Q: The target is an acylphosphatase from Candidatus Aenigmatarchaeota archaeon.

Target sequence: MEGKESTIKAGYEKTRAHVVITGRVQGVFFRSTLRSKAKLYEIRGWTRNRQDGSVEALFEGDPDRVQKMITFCWEGPPGAEVDNVDVEYKKPRMDLTGFEIKH

Starting minibinder: MTLEEKIQLIYKRVVEAAREIGVKNKRAIAGGLARAFEMLRSGKYSIDEIIKAIKEEFKEYKKREEAENQ

Here is the predicted structure of the unmutated complex.
């Protein structure tokens, strides 16, 4: 039907990514912006500030939408200065129902 | 190689390519990642072909950036 040769689409429904964002990334509405975009892209997961100054997140959803979230992490909201985005891709678990900010 | 392993490898190599070439602009790095994953999803390119293409894009970005900073 589709005729696509890519194996990603045929056998691949979701991506799960654990993300650590370093730089001047706290106090710039990073977490609230991630939540807004996650809602827009139907991404499940969470985000939190870490004591070392980084922002941590977990994204689970459609592969192209998770990639859009990670792309945004590199950009950051206005006022952020992102130094690095460390990503560990994990096997999807589909055990999340929304996107929350953890405190 | 699993899909997760392919994605992880591409992510690492694109970020390293940006560092090696000197691309510091985060929008440019993000664009390179987005294009690399589009190429992966198409099924038309090997990982090496993808990384070669992204390196060329980063070199062109760097060249244009330097011209604009003059």
């Amino acid at each position: 039907m589709e005729g696509k040769e890519s194996t990603i689409k045929a056998g691949y429904e979701k991506t799960r990514a654990h993300v650590v964002i370093t730089g001047r990334v706290q106090g710039v509405f990073f977490r609230s912006t991630l939540r807004s975009k996650a809602k827009l892209y139907e991404i499940r997961g969470w985000t939190r500030n870490r004591q070392d100054g980084s922002v941590e997140a977990l994204f689970e959803g459609d592969p192209d939408r998770v990639q859009k979230m990670i792309t945004f992490c590199w950009e950051g909201p206005p006022g952020a200065e992102v130094d690095n985005v460390d990503v560990e891709y994990k096997k999807p678990r589909m055990d999340l129902t929304g996107f929350e900010i953890k405190h | 190689m699993t899909l997760e392993e392919k994605i992880q490898l591409i992510y690492k190599r694109v970020v390293e390519a940006a560092r090696e070439i000197g691309v510091k602009n985060k929008r440019a790095i993000a664009g390179g990642l987005a294009r690399a994953f589009e190429m992966l999803r198409s099924g038309k390119y090997s990982i090496d072909e993808i990384i070669k293409a992204i390196k060329e894009e980063f070199k062109e970005y760097k060249k244009r950036e330097e011209a604009e900073n003059q």

A: All the structures and outcomes here are computed predictions of the binding interface, not measurements.

Q: The first trial is Leu3Val, in the binder's first helix, where the leucine rests against target Tyr12. What happens?

A: The variant is predicted to bind more tightly and becomes the incumbent, the best design so far. Valine keeps the Tyr12 contact, so a shorter hydrophobic side chain may fit more comfortably beside that ring.

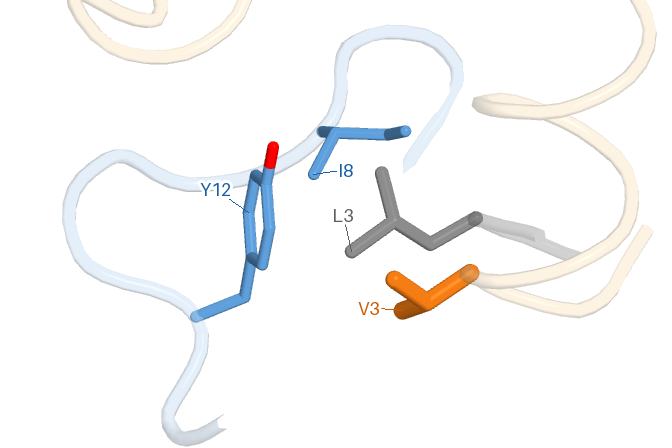
Leu3Val near target Ile8 and Tyr12, with the old side chain gray, the new one orange and target residues blue. Throughout, dashed lines are the polar contacts of just the one model drawn; the text counts only contacts that most of the models share.

Q: Next come Gln8Val and Leu33Tyr together. Gln8 hydrogen-bonds to the backbone of target Val87 and Tyr89, while Leu33, in the second helix, touches target Trp74. How does the pair fare?

A: Predicted binding is much weaker, and no reliable pose emerges. Valine cannot form side-chain hydrogen bonds, and tyrosine may crowd Trp74, but the two effects cannot be separated.

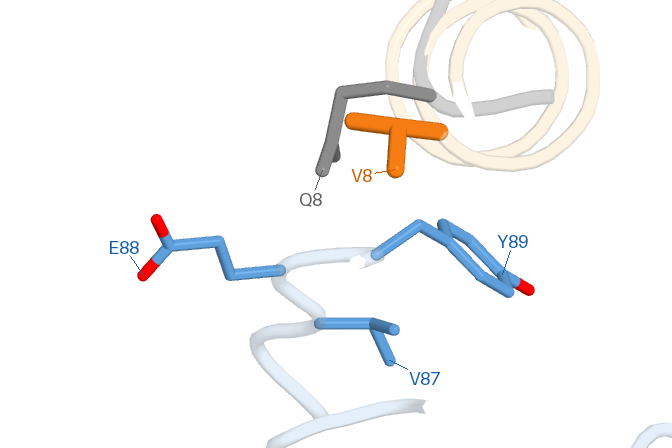
Gln8Val laid onto the earlier pose, beside target Val87, Glu88 and Tyr89.

Q: What about Arg41Ile? This second-helix arginine only grazes target Lys9, Tyr12 and Asp64.

A: Predicted binding is about the same, so the incumbent stays. Isoleucine settles against target Ile8 and Tyr12, perhaps just trading one modest set of contacts for another.

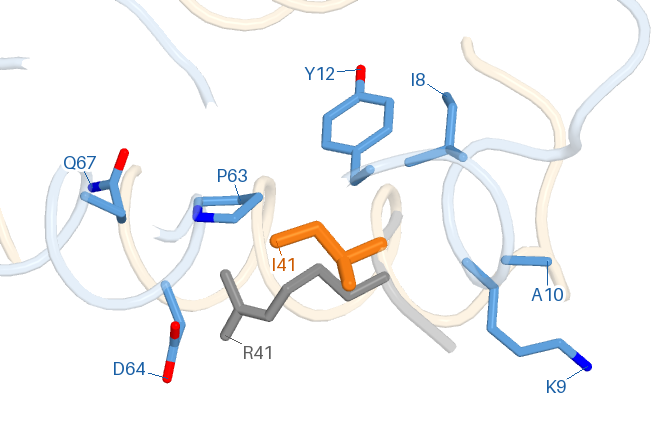
Arg41Ile among target residues including Ile8, Lys9, Tyr12 and Asp64.

Q: And Tyr11Glu, in the first helix? The tyrosine lies against target Ile70, Trp74, Val87 and Tyr89, and hydrogen-bonds to Trp74 and the Val85 backbone.

A: That is computed to be strongly unfavorable, leaving no dependable pose. The likely cause is the loss of a well-fitted ring and the arrival of a charge in a largely hydrophobic site.

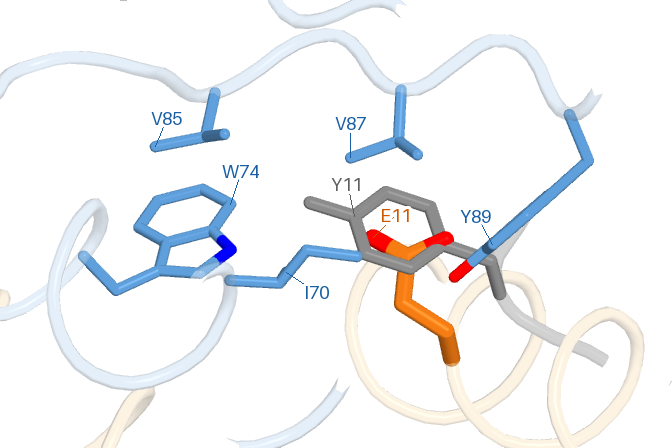
Tyr11Glu with target Ile70, Trp74, Val85, Val87 and Tyr89.

Q: Ser46Thr alters a binder loop residue that has no lasting contact with the target. Does it matter?

A: The modelled interaction is essentially unchanged, and the serine stays. Threonine makes no lasting contact either, so its extra methyl group presumably has nothing to engage.

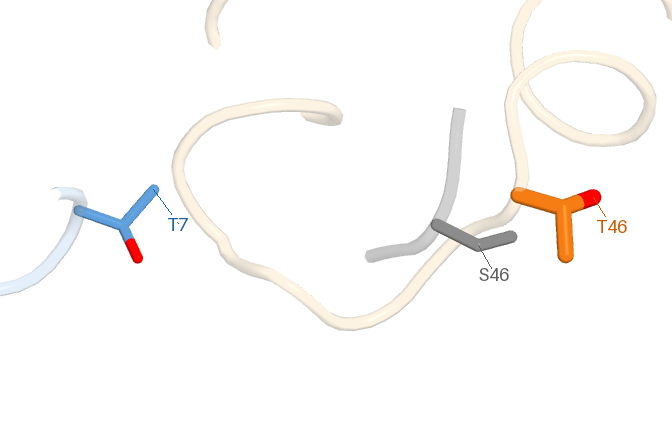
Ser46Thr with target Thr7.

Q: Ile7Met changes a first-helix residue that touches target Tyr12 and Tyr89. What is the result?

A: The modelled interaction gets stronger, and Met7 joins Val3 in the incumbent. Methionine touches the same tyrosines, and its flexible, unbranched chain may adapt better to their rings. Elsewhere, binder Ala30 gains contact with target Trp74, while binder Tyr11 loses target Ile70.

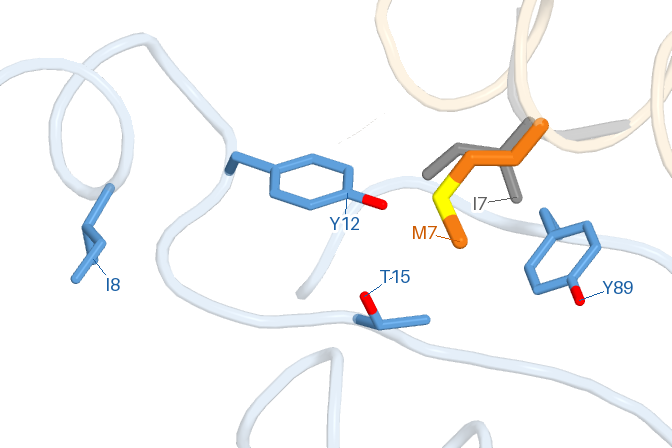
Ile7Met with target Ile8, Tyr12, Thr15 and Tyr89.

Q: What does Gln8Asp do? The glutamine leans on target Tyr89 and bonds to the backbone there and at Val87.

A: Predicted binding hardly moves, and Gln8 is retained. Aspartate keeps both interactions with Tyr89 but drops the Val87 bond, and binder Met7 loses target Tyr12. Holding the target's strand at Tyr89 may be enough.

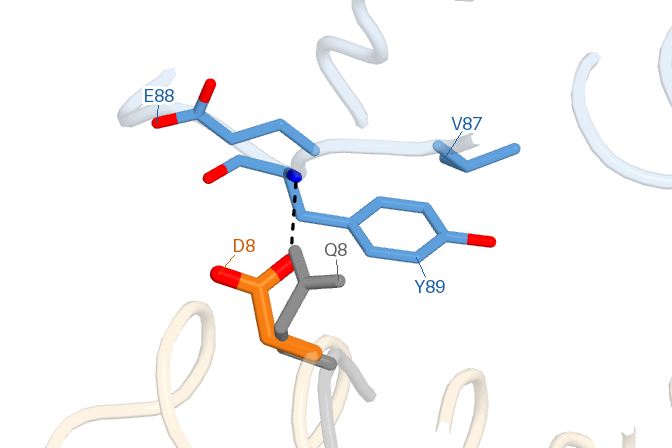
Gln8Asp beside target Val87, Glu88 and Tyr89.

Q: In the incumbent, Arg41 now touches target Tyr12 and forms a salt bridge with target Asp64. How does Arg41Lys compare?

A: It is about as likely to bind, by the model, and is not adopted. Lysine gives up Tyr12 but preserves the salt bridge, and binder Arg27 picks up contact with target Glu75. Since isoleucine was also tolerated, the charge seems optional.

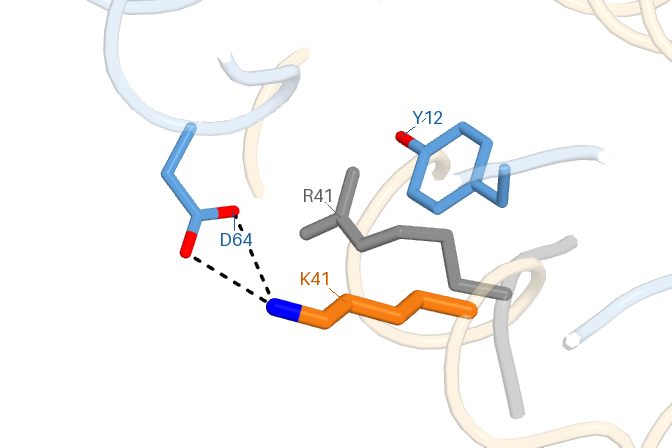
Arg41Lys with target Tyr12 and Asp64.

Q: Now Gln8Glu comes with Arg41Gln, altering the residue bonded to the target's Val87 and Tyr89 backbone and the one paired with its Asp64. What follows?

A: This variant is predicted to bind far more weakly. Both new side chains only brush the target, and binder Met7 and Ala30 lose target Tyr12 and Trp74, respectively. Loosening two sites at once may be too much, though neither change can be singled out.

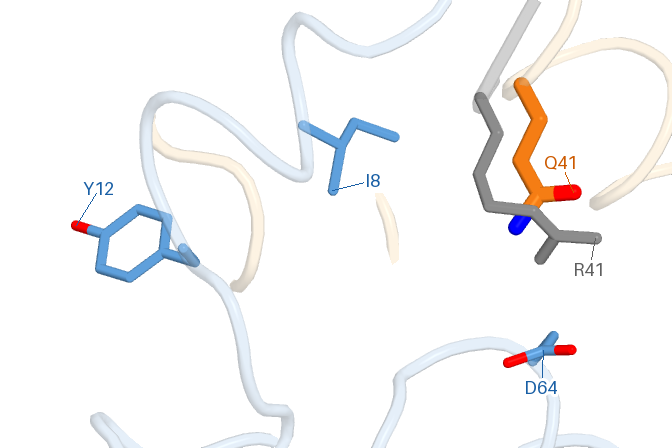
Arg41Gln with target Ile8, Tyr12 and Asp64.

Q: What of Tyr11Glu combined with Arg41Leu? Tyr11 sits against target Trp74, Val87 and Tyr89, and Arg41 against target Tyr12 and Asp64.

A: The pair is computed to be highly unfavorable, with no trustworthy pose. Glu11 alone was enough for a large loss earlier, so this says little about leucine.

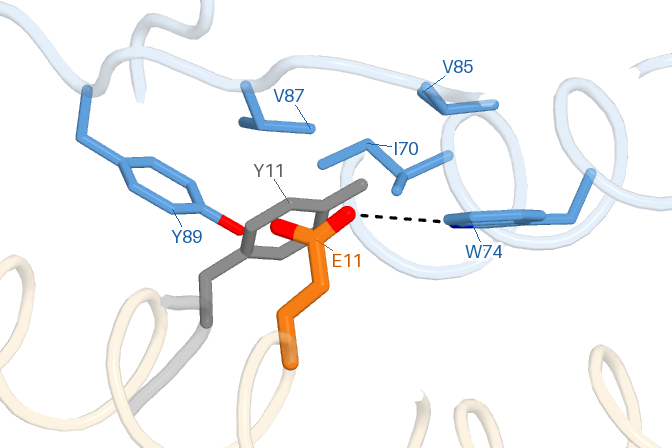
Tyr11Glu amid target Ile70, Trp74, Val85, Val87 and Tyr89.

Q: And Tyr11Glu alone on the present incumbent, removing the ring and its hydrogen bonds to target Trp74 and Val85?

A: Again predicted binding is far weaker. The pose shifts, and glutamate scarcely reaches target Trp74, Val85 and Val87. Binder Glu4 and Arg41 find hydrogen bonds to target Thr15 and Gln67, respectively, but these apparently cannot replace the tyrosine.

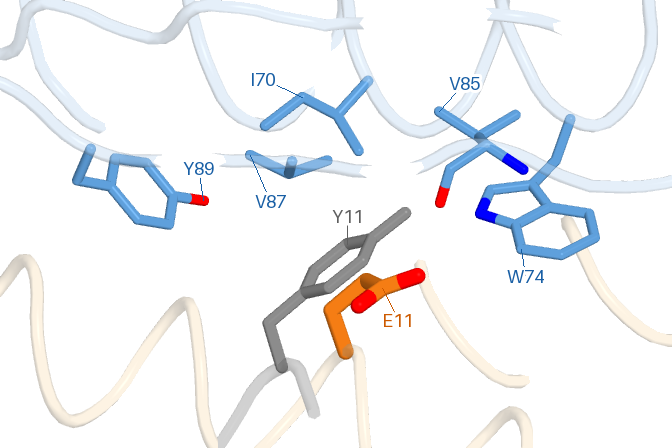
Tyr11Glu shown with target Trp74, Val85, Val87 and Tyr89.

Q: Tyr11Val puts a small hydrophobic residue where the tyrosine meets target Trp74, Val87 and Tyr89. How does that go?

A: The design is much less likely to bind, by the model, and has no convincing pose. Glutamate's charge is therefore probably not the whole story. Valine can neither fill the tyrosine's space nor supply its hydrogen bonds.

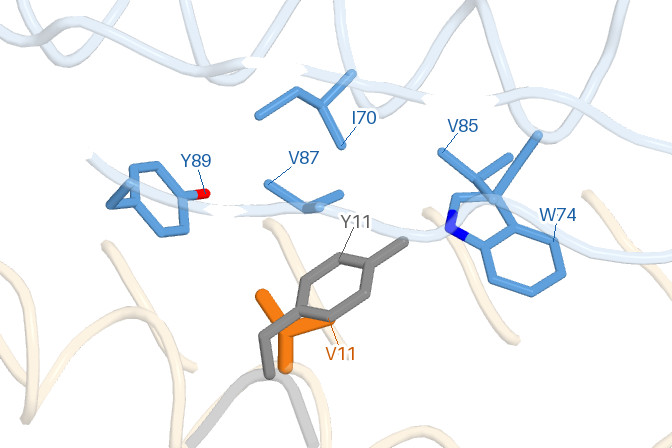
Tyr11Val with target Ile70, Trp74, Val85, Val87 and Tyr89.

Q: Glu4, early in the first helix, lies along target Tyr89, Lys90 and Lys91. What happens with Glu4Trp?

A: The modelled interaction gets weaker. Tryptophan keeps those neighbors and adds target Pro92, but binder Met7 loses target Tyr12. An acidic residue may suit the lysine-bearing loop better than a bulky ring, even one that covers more surface.

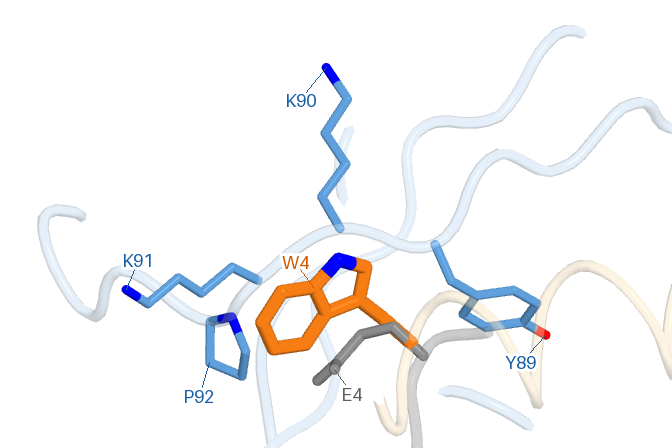
Glu4Trp beside target Tyr89, Lys90, Lys91 and Pro92.

Q: Val15, further along that helix, touches target Trp74. What about Val15Leu?

A: There is no real difference in predicted binding, so valine remains. Leucine also meets Trp74, though binder Met7 slips off target Tyr12. Either aliphatic side chain seems adequate against this ring.

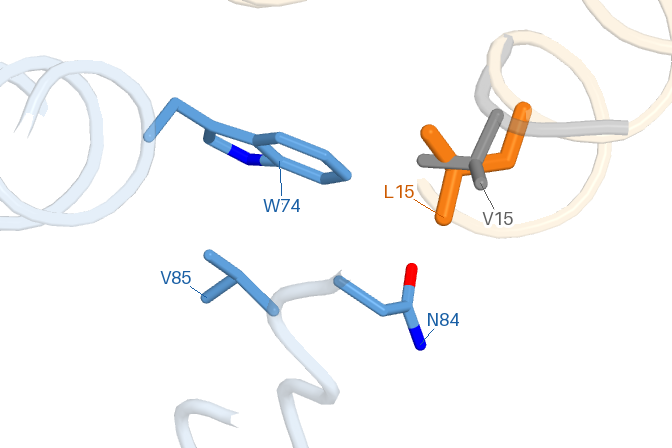
Val15Leu with target Trp74, Asn84 and Val85.

Q: Tyr11Phe keeps the ring that meets target Trp74, Val87 and Tyr89 but removes the hydroxyl. What is the effect?

A: It is predicted to bind much more weakly. Phenylalanine still touches all those residues, plus target Asp86, but the hydrogen bonds to Trp74 and the Val85 backbone are gone. A new bond from binder Lys26 to the target's Asp83 backbone does not compensate. This suggests that the hydroxyl itself is crucial.

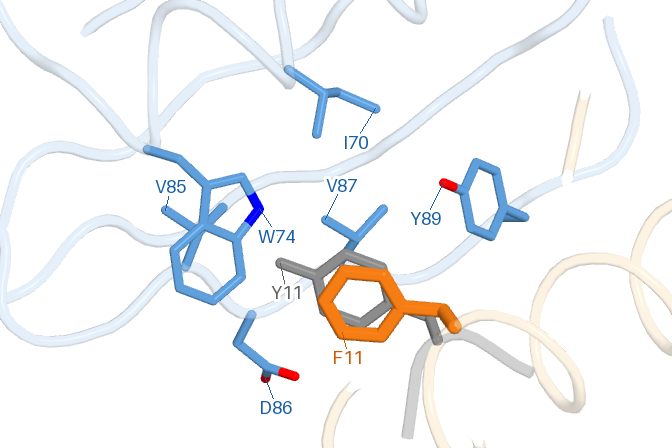
Tyr11Phe with target Trp74, Val85, Asp86, Val87 and Tyr89.

Q: Ala30, in the second helix, sits against target Thr71 and Trp74. How does Ala30Gln fare?

A: The change is computed to be very unfavorable. Gln30 hydrogen-bonds to target Thr71 and, through a backbone group, with target Gln67. However, binder Lys26, Ile29, Leu33 and position 30 itself all stop nestling against Trp74. The longer side chain probably pries the helix off that ring.

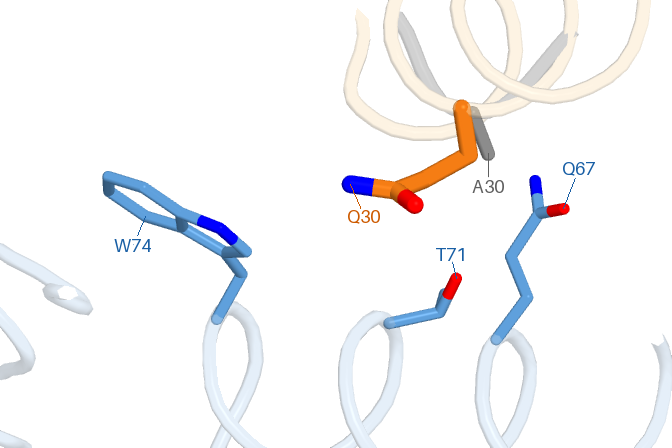
Ala30Gln near target Gln67, Thr71 and Trp74, with the old binder laid onto the new pose.

Q: Val3Leu restores the starting residue where valine touches target Tyr12. What happens in this setting?

A: Predicted binding is weaker, so Val3 stays. Leucine makes no stable target contact, and binder Met7 and Arg41 also lose Tyr12. As in the first trial, the compact side chain appears to fit better here.

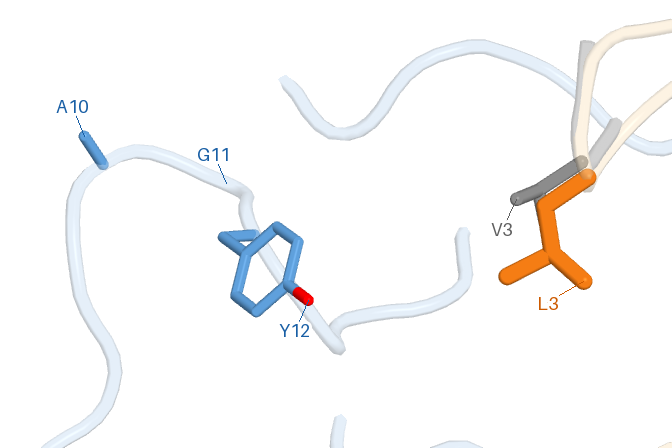
Val3Leu with target Ala10, Gly11 and Tyr12.

Q: The next trial combines Phe37Met and Lys44Gly. Phe37, in the second helix, touches target Gln67 and Tyr89, while Lys44, in a loop, has no consistent target contact. What comes of it?

A: The variant is predicted to bind more tightly, and both changes enter the incumbent. Met37 keeps Tyr89 and releases Gln67, binder Met7 gains target Thr15, and Gly44 stays clear of the target. Methionine might ease the fit, or glycine might help the loop turn, but the trial does not isolate either.

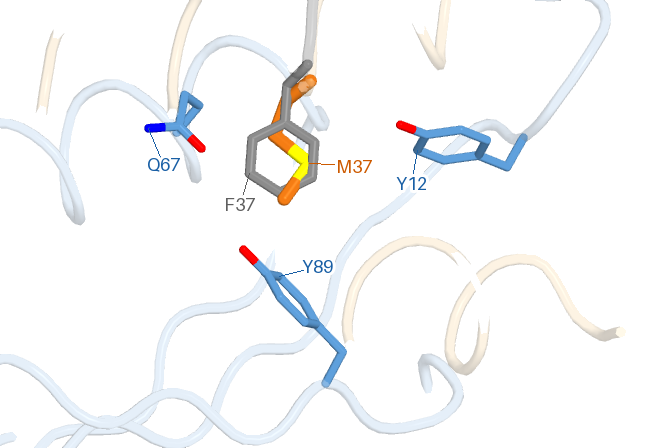
Phe37Met with target Tyr12, Gln67 and Tyr89.

Q: What about Met7Tyr with Met37Phe? Both methionines touch target Tyr89, and Met7 also reaches target Tyr12 and Thr15.

A: The modelled interaction gets much weaker, and both methionines stay. Tyr7 keeps Thr15 and Tyr89 but loses Tyr12, while Phe37 regains target Gln67. Binder Ala30 and Ala34 lose target Trp74 and Gln67, respectively. Two rigid rings around Tyr89 may crowd the interface, though their separate effects are unknown.

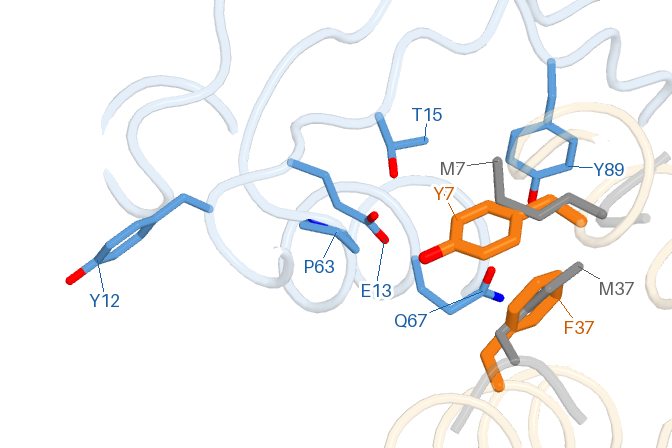
Met7Tyr and Met37Phe with target Tyr12, Thr15, Gln67 and Tyr89.

Q: Which design comes out best overall?

A: The one carrying Leu3Val, Ile7Met, Phe37Met and Lys44Gly. Its predicted binding is far stronger than that of the starting design, and its interface is modelled with confidence.

Final sequence: MTVEEKMQLIYKRVVEAAREIGVKNKRAIAGGLARAMEMLRSGGYSIDEIIKAIKEEFKEYKKREEAENQ

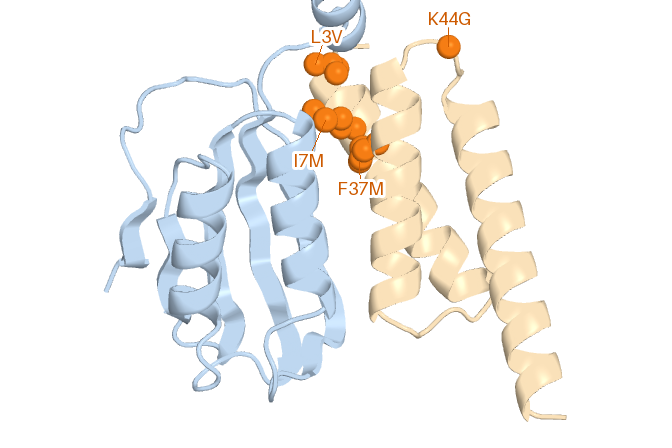
The final complex, with the target pale blue, the binder pale orange and side chains that differ from the start as orange spheres.

Q: What does this target want from a binder?

A: The predictions favor two helices fitted around the target's Trp74, Tyr89 and Tyr12. Binder position 11 needs tyrosine, whose ring meets target Val87 and Tyr89 while its hydroxyl bonds to Trp74 and the Val85 backbone. Binder Val15, Lys26, Ile29, Ala30 and Leu33 surround Trp74, and position 30 appears to need a small side chain.

Near the target's tyrosines, the predictions favor compact valine at binder position 3 and flexible methionine at 7. Methionine at 37 is supported only together with Gly44. Position 8 suits glutamine or aspartate bonded to the target's strand, and position 4 does better with glutamate than tryptophan. Positions 15, 41 and 46 tolerate the single changes tried.

The things to avoid are losing Tyr11 or its hydroxyl, changing positions 8 and 41 together in ways that loosen both, and adding bulk at 3, 4 or 30, or at 7 and 37 together. In these models, extra contacts do not make up for disturbing the fit around the target's aromatic rings.